# Side-chain changes in a minibinder against leucine-responsive regulatory protein

The binder covered an exposed strand of leucine-responsive regulatory protein and the helical surface beside it. The first strand of this 71-residue minibinder paired with the target strand through backbone hydrogen bonds, while its loops lay against the helix.

Target sequence: MNPKDKYNERILHELSQQGRIANTELADKIGLSASACLRRVQELENSGVIKGYRAILDSELLGNGFIAYVTVGLGKHTKGSQDAFEQAIASADEVKECHNVTGSFEYILRVETTNLKTYKSFHTDILGTLPQVSTITTHVVMDSPKDQRA

Starting binder: RRLKLVSFTRTRDPDAPNDGWVTYVALDDDGDVHVFRRYVNIDNFLDPPSDDDDDDNYTFDLDDNTVIVYN

In silico complex, binder last:
Amino acid sequence: MNPKDKYNERILHELSQQGRIANTELADKIGLSASACLRRVQELENSGVIKGYRAILDSELLGNGFIAYVTVGLGKHTKGSQDAFEQAIASADEVKECHNVTGSFEYILRVETTNLKTYKSFHTDILGTLPQVSTITTHVVMDSPKDQRA
Amino acid sequence: RRLKLVSFTRTRDPDAPNDGWVTYVALDDDGDVHVFRRYVNIDNFLDPPSDDDDDDNYTFDLDDNTVIVYN
């Protein structure tokens, strides 16, 4: 299976825009028979190039209108401190992403809560209780003019 | 006067781990930056300044992500 094949690239593009597109409509757009298109989609799925499908949800309509990117500096850069931090974050539903990064801080998180009040609770109860955490900087998302996160 | 709270940084005091320094950054309607600094307890970092804070005349609207400055 070759994801750089011209047909496969077009299939991947269309599915990235409309994951529920009917196979016959996809085939017509790509210029393949329905059977050839289906076979290629199944190969892309089986190979793991297509990891799955999910609904893209509106956080504000779900009641999670406060979005922040949070940088976290640890006081000590030991594996034990990092493991303890990552373990605590893994259980926090408010944290949608956690990345160990290079530079002047150790982690960047994406955090979604209802509002600043619930963010204050997360900040105090989850981040504030971690003794290895030295510095927390919260960057409030004012707008997301381009957002292609899956 | 209402300013949009856009970032804040808490640095823990190693000698008093439930306390720390917080810098708040807010924008007014013209896009000008306003910076506020406090030493706070972790549970109070979004509470109004105490009576001991010189010239700190502001509070927070937690539902609206806003710093309210009283003149």

All structures and outcomes were computed, so statements about binding describe predicted interface quality, untested by experiment.

## Aspartate 43 to serine

Asp43, in a binder loop, rested against target Thr124. With serine in its place, predicted affinity held. Ser43 only grazed target Lys120 and Thr124, suggesting that the aspartate contributed little. The starting design remained the running best.

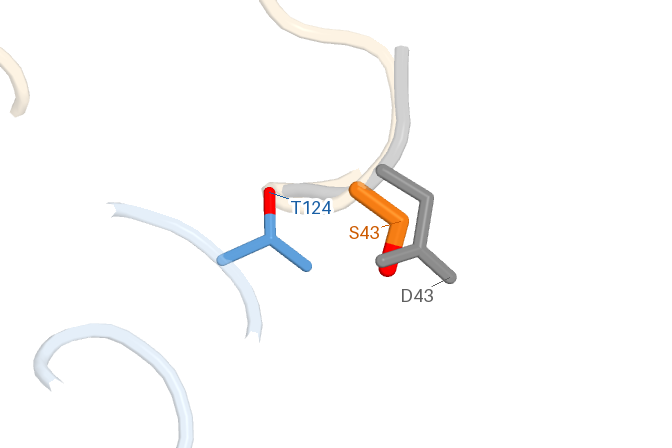
Aspartate 43 to serine beside target Thr124, with the old side chain in gray, the new one in orange and the target in blue. Only one of the repeated predictions is pictured each time, with dashes for its possible hydrogen bonds; the text counts only contacts that most of the models share.

## Asparagine 44 to glycine

The next loop residue, Asn44, had no lasting contact with the target. The glycine mutant was modelled as equivalent to the running best and was not kept. Gly44 also stayed clear of the target, so this side chain was probably dispensable.

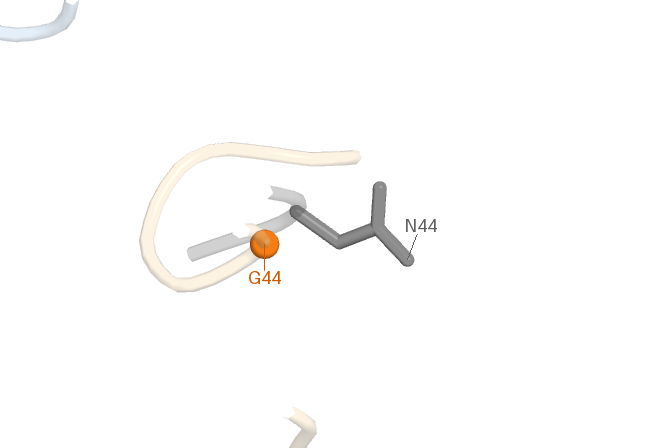
Asparagine 44 to glycine, with no target residue near enough to be drawn.

## Phenylalanine 8 to tyrosine

Phe8, on the binder's first strand, touched target Leu116, Tyr119 and Thr138 and paired with the Thr138 backbone. Given tyrosine, binding was expected to be greatly diminished. Tyr8 lost Leu116 but kept the other contacts. The added hydroxyl may have made an already large side chain too long or too polar at its tip for this site.

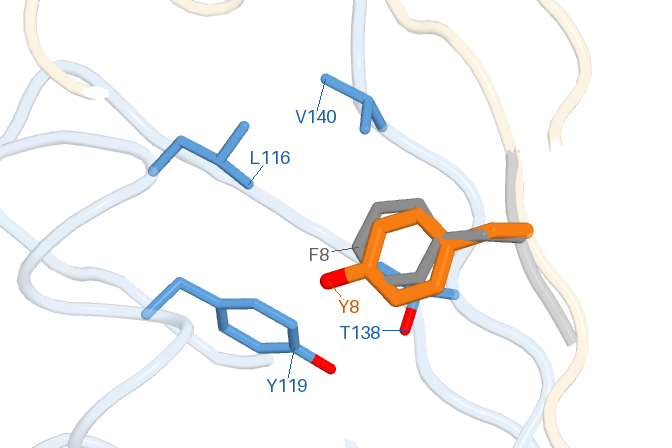
Phenylalanine 8 to tyrosine among target Leu116, Tyr119, Thr138 and Val140.

## Leucine 46 to phenylalanine

Binder loop residue Leu46 lay against target Leu116 and Lys120. When phenylalanine replaced it, computed affinity stayed about level, and the change was dropped. Phe46 met the same partners, although binder Phe45 lost contact with Lys120. Either hydrophobic side chain apparently covered this patch adequately.

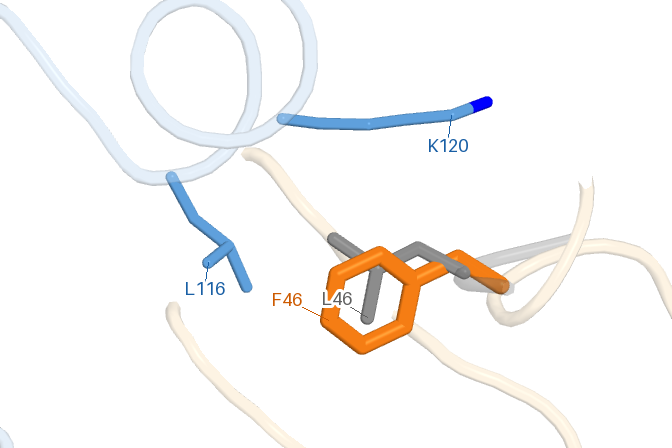
Leucine 46 to phenylalanine beside target Leu116 and Lys120.

## Arginine 12 to methionine

Arg12, on the binder's first strand, touched and paired with target Ser134 and hydrogen-bonded to the backbone of target Val133. The methionine mutant behaved as a weaker binder in the prediction. Met12 retained the Ser134 contacts but lost the Val133 bond, a likely cause, since its side chain cannot donate a hydrogen bond.

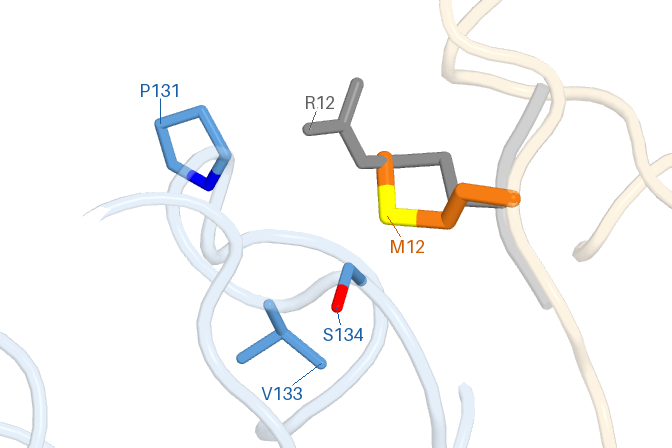
Arginine 12 to methionine near target Pro131, Val133 and Ser134.

## Valine 6 to methionine

Val6, on the same binder strand, paired with the backbone of target Val140 and touched target Met142. Given methionine, expected binding was essentially unaltered, and valine stayed. Met6 preserved these contacts. Binder Leu5 gained target Leu116 while binder Leu27 lost Met142, shifts that may have offset each other.

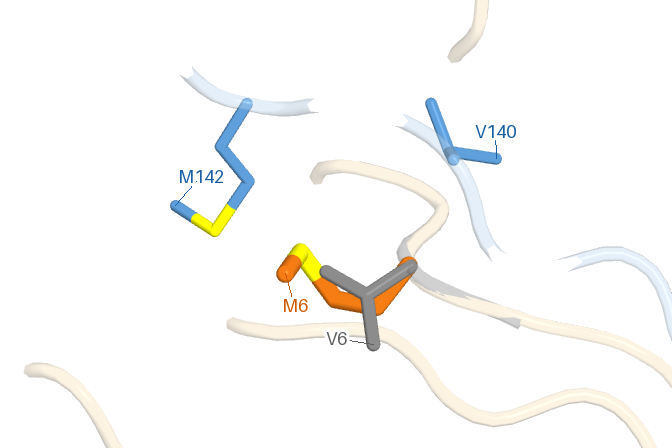
Valine 6 to methionine beside target Val140 and Met142.

## Arginine 10 to phenylalanine

Binder strand residue Arg10 leaned on target His123 and Ile136 and paired with the Ile136 backbone. With phenylalanine there, predicted affinity rose, and this mutant became the running best. Phe10 kept the pairing and the His123 contact. Binder Arg12 gained a hydrogen bond to the backbone of target Gly128, while binder Leu27 lost target Met142. An uncharged ring plausibly suited the histidine and its nonpolar surroundings better than arginine did.

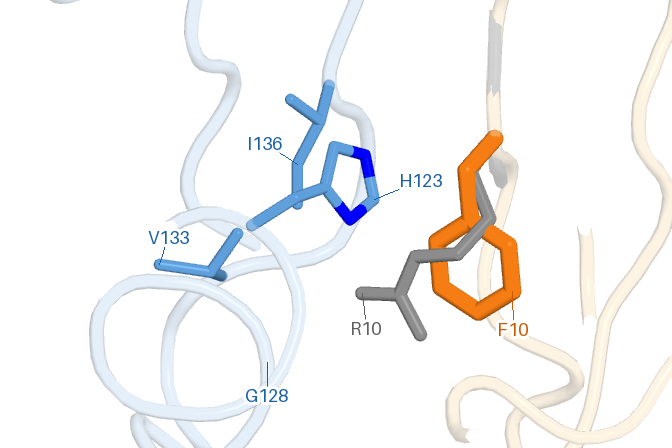
Arginine 10 to phenylalanine among target His123, Gly128, Val133 and Ile136.

## Phenylalanine 8 to serine

In the binder now carrying Phe10, Phe8 still touched target Leu116, Tyr119 and Thr138. The serine mutant was modelled as an improved binder and became the running best. Ser8 gave up the ring's contacts, kept the backbone pairing and added a hydrogen bond to Thr138.

Binder Leu5 and Phe45 now reached target Leu116 and Tyr119, respectively, and binder Leu62 gained a backbone bond to target Lys117. In exchange, binder Ser7 lost its bond to Thr138, and binder Thr9 and Ile42 lost packing against target Thr137 and Thr124. Removing the bulky ring may have let neighboring residues settle against the helix, which tyrosine would not have allowed. Serine was tested only alongside Phe10.

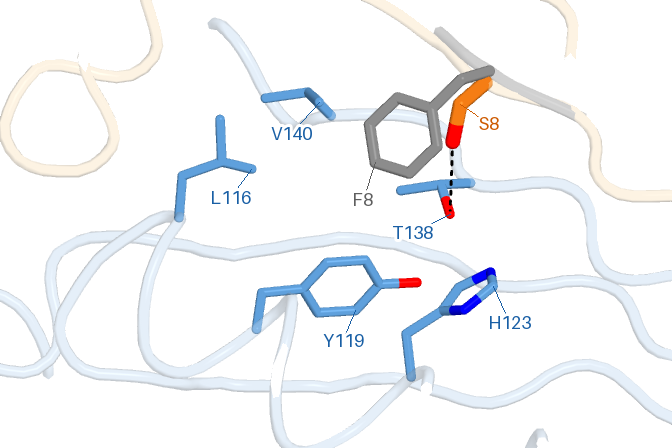
Phenylalanine 8 to serine among target Leu116, Tyr119, His123, Thr138 and Val140.

## Leucine 62 to glutamine

Leu62, in a binder loop, nestled against target Leu116 and Lys117 and made backbone hydrogen bonds with them. Given glutamine, binding was expected to diminish. Gln62 kept those contacts, and the backbone of binder Asp43 gained a bond to target Lys120. The contacts did not explain the decline, though an amide may cover this surface less well than hydrocarbon.

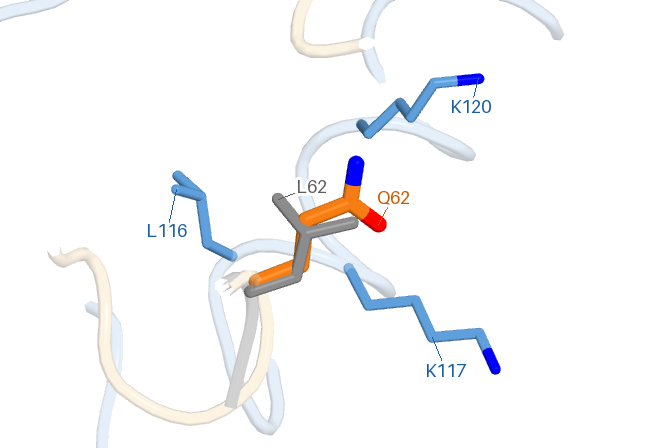
Leucine 62 to glutamine beside target Leu116, Lys117 and Lys120.

## Aspartate 43 to asparagine

In the running best, binder Asp43 only brushed target Lys120 and Thr124. When asparagine was introduced, predicted affinity held, and the change was not carried forward. Asn43 sat more firmly against Thr124, but, as with serine, removing the charge seemed to matter little.

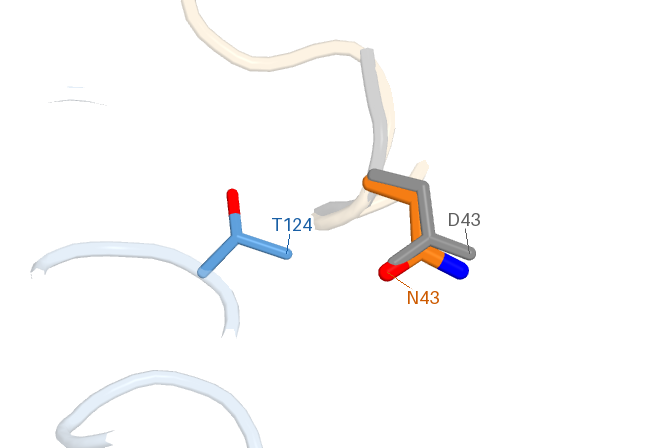
Aspartate 43 to asparagine beside target Thr124.

## Valine 35 to threonine

Val35, on the binder's third strand, made no persistent target contact. The threonine mutant was predicted to match the running best, which stayed in place. Thr35 did not engage the target either, and its similar shape probably made it easy to accommodate.

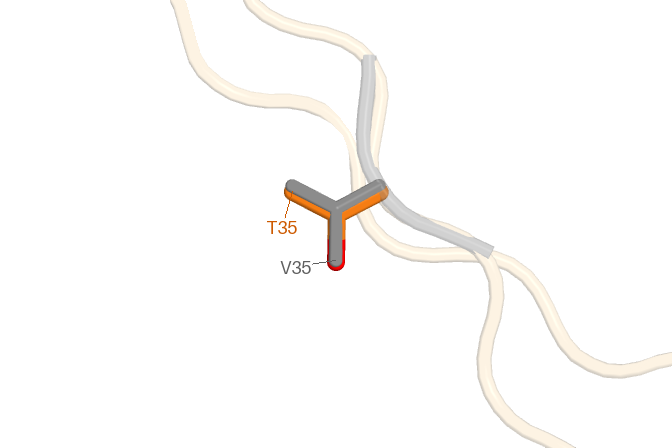
Valine 35 to threonine, with no target residue close enough to appear.

## Phenylalanine 45 to serine

Binder loop residue Phe45 lay across Tyr119, Lys120 and His123 of the target helix. Given serine, expected binding was sharply diminished. Ser45 merely skimmed His123. Binder Ser8 and Ile42 lost hydrogen bonds to target Thr138 and Thr124, and binder Leu46 traded target Leu116 for Tyr119, although binder Thr9 regained packing with target Thr137. The ring probably both covered the helix and positioned its neighbors.

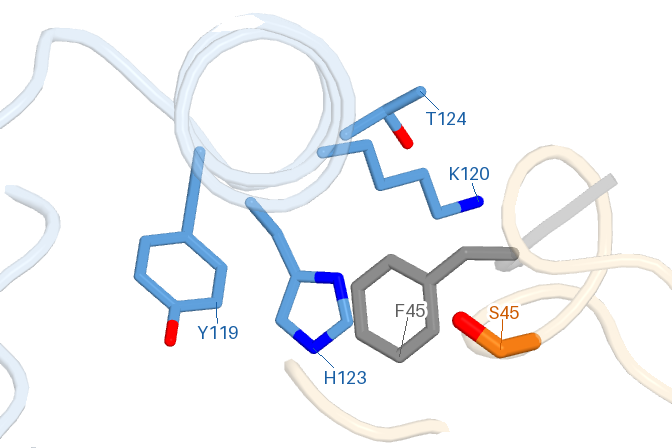
Phenylalanine 45 to serine beside target Tyr119, Lys120, His123 and Thr124.

## Leucine 62 to alanine

Binder Leu62 engaged target Leu116 and Lys117 through packing and backbone bonds. With alanine substituted, computed affinity fell steeply. Ala62 still touched these residues but lost the backbone bond to Lys117. Binder Asp63 lost its bond to target Asn115, while binder Leu27 regained target Met142. A methyl group was probably too small to keep the loop seated.

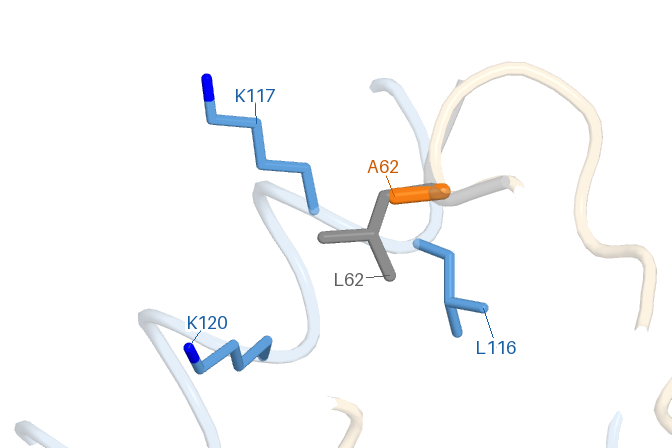
Leucine 62 to alanine near target Leu116, Lys117 and Lys120.

## Leucine 62 to valine

Valine, shorter and branched nearer the backbone, next replaced binder Leu62 against target Leu116 and Lys117. The mutant was modelled as a compromised binder. Val62 retained leucine's contacts, but binder Asn65 parted from target Phe66. Hydrophobic character without leucine's reach appeared insufficient.

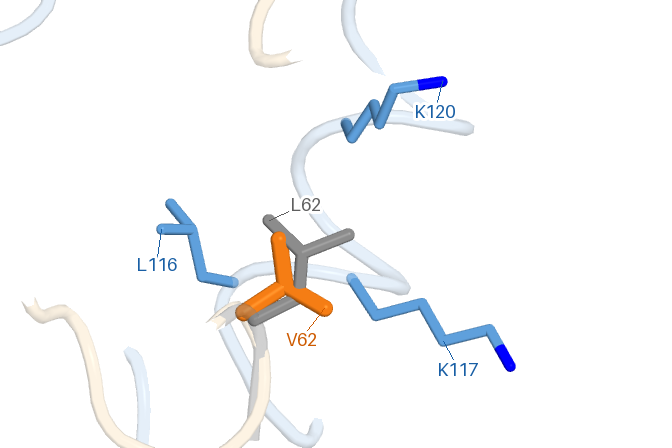
Leucine 62 to valine alongside target Leu116, Lys117 and Lys120.

## Leucine 62 to proline

Proline then replaced binder Leu62, whose backbone bonded to target Leu116 and Lys117. Given this change, much weaker binding was expected. Pro62 lost the packing against Leu116 and the backbone bond to Lys117. As with alanine, binder Asp63 lost target Asn115 and binder Leu27 regained target Met142. The compact, rigid ring likely lacked reach and may have distorted the loop.

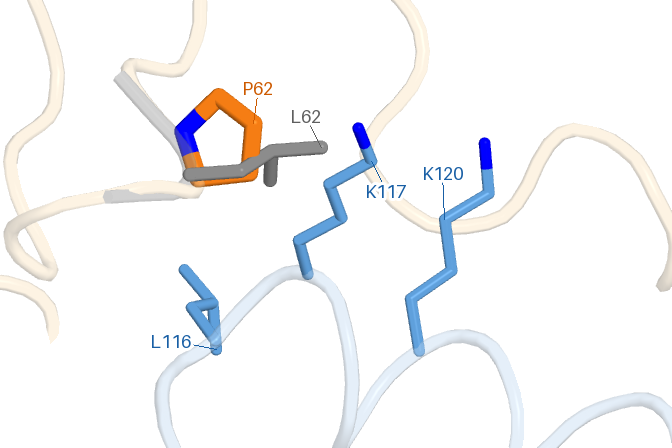
Leucine 62 to proline with target Leu116, Lys117 and Lys120.

## Threonine 9 to isoleucine

Thr9, on the binder's first strand, hydrogen-bonded to target Thr137. When isoleucine took its place, predicted affinity held, and threonine was retained. Ile9 made only glancing contact with target Ile136 and Thr137, while binder Ser7 regained a bond to the backbone of target Thr138. The threonine's bond was apparently either minor or compensated.

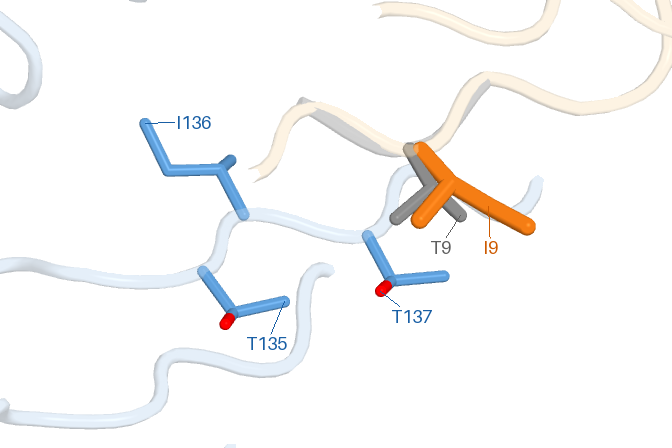
Threonine 9 to isoleucine beside target Thr135, Ile136 and Thr137.

## Threonine 11 to leucine

Thr11, further along that strand, scarcely reached target Ser134 and Thr135. The leucine mutant was predicted to be a severely compromised binder. Leu11 touched the same residues just as lightly, so the contacts offered no explanation. Threonine's preference for strand conformations may have mattered.

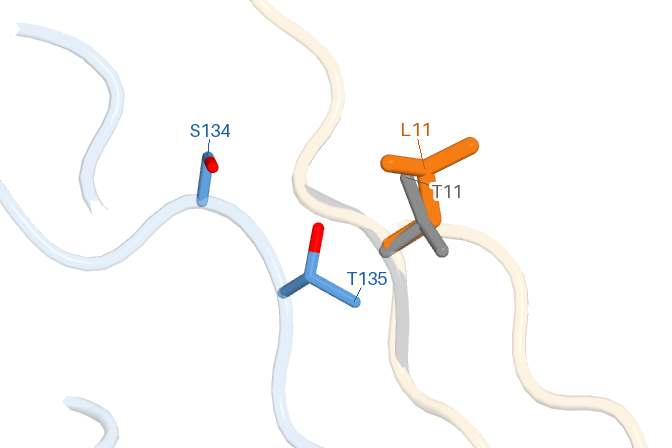
Threonine 11 to leucine near target Ser134 and Thr135.

## Leucine 62 to lysine

Lysine replaced binder Leu62 in its seat against target Leu116 and Lys117. Given this change, expected binding was about the same, and leucine stayed. Lys62 lost the backbone bond to Lys117 but kept the packing and also reached target Lys120. Binder Leu27, Ile42 and Asp43 gained contacts with target Met142, His123 and Lys120, respectively, while binder Asn65 lost target Phe66. Lysine's long hydrocarbon stem may have stood in for leucine better than the shorter ones of the other replacements.

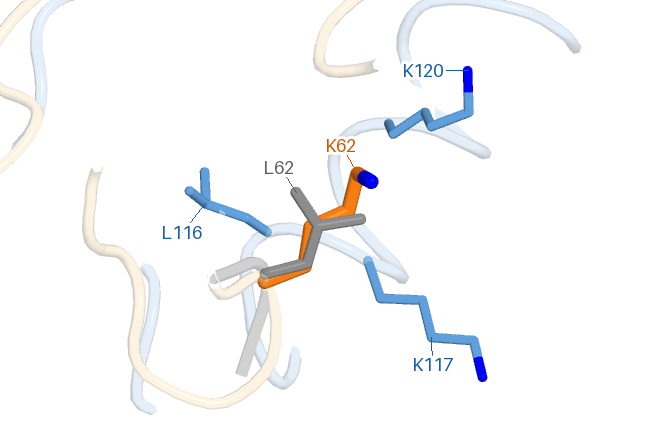
Leucine 62 to lysine beside target Leu116, Lys117 and Lys120.

## The final design and what the target favors

The overall best design carried arginine 10 to phenylalanine and phenylalanine 8 to serine. It was predicted to bind far better than the start, with a confidently modelled interface.

Final binder: RRLKLVSSTFTRDPDAPNDGWVTYVALDDDGDVHVFRRYVNIDNFLDPPSDDDDDDNYTFDLDDNTVIVYN

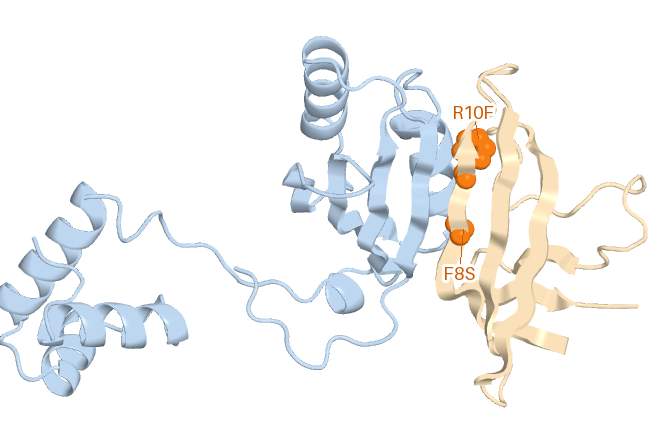
The final complex, with the target in pale blue, the binder in pale orange and the changed side chains, Ser8 and Phe10, as orange spheres.

The predictions favored a binder strand whose positions 6, 8, 10 and 12 paired with the backbone of target Val140, Thr138, Ile136 and Ser134. Along it, they preferred an aromatic ring at 10 against target His123 and, in that setting, a small hydrogen-bonding serine at 8. Arginine at 12 supplied further bonds to the target backbone.

Against the target helix, they favored phenylalanine at binder position 45, a large hydrophobic residue at 46, and a side chain with substantial hydrocarbon reach, leucine or lysine, at 62. Binder Asp47 formed a salt bridge with target Lys120 but was never varied. Binder positions 6, 9, 35, 43 and 44 tolerated the changes tried.

The predictions argued most strongly against tyrosine at 8, leucine at 11, serine at 45, and alanine or proline at 62. They also disfavored methionine at 12 and glutamine or valine at 62.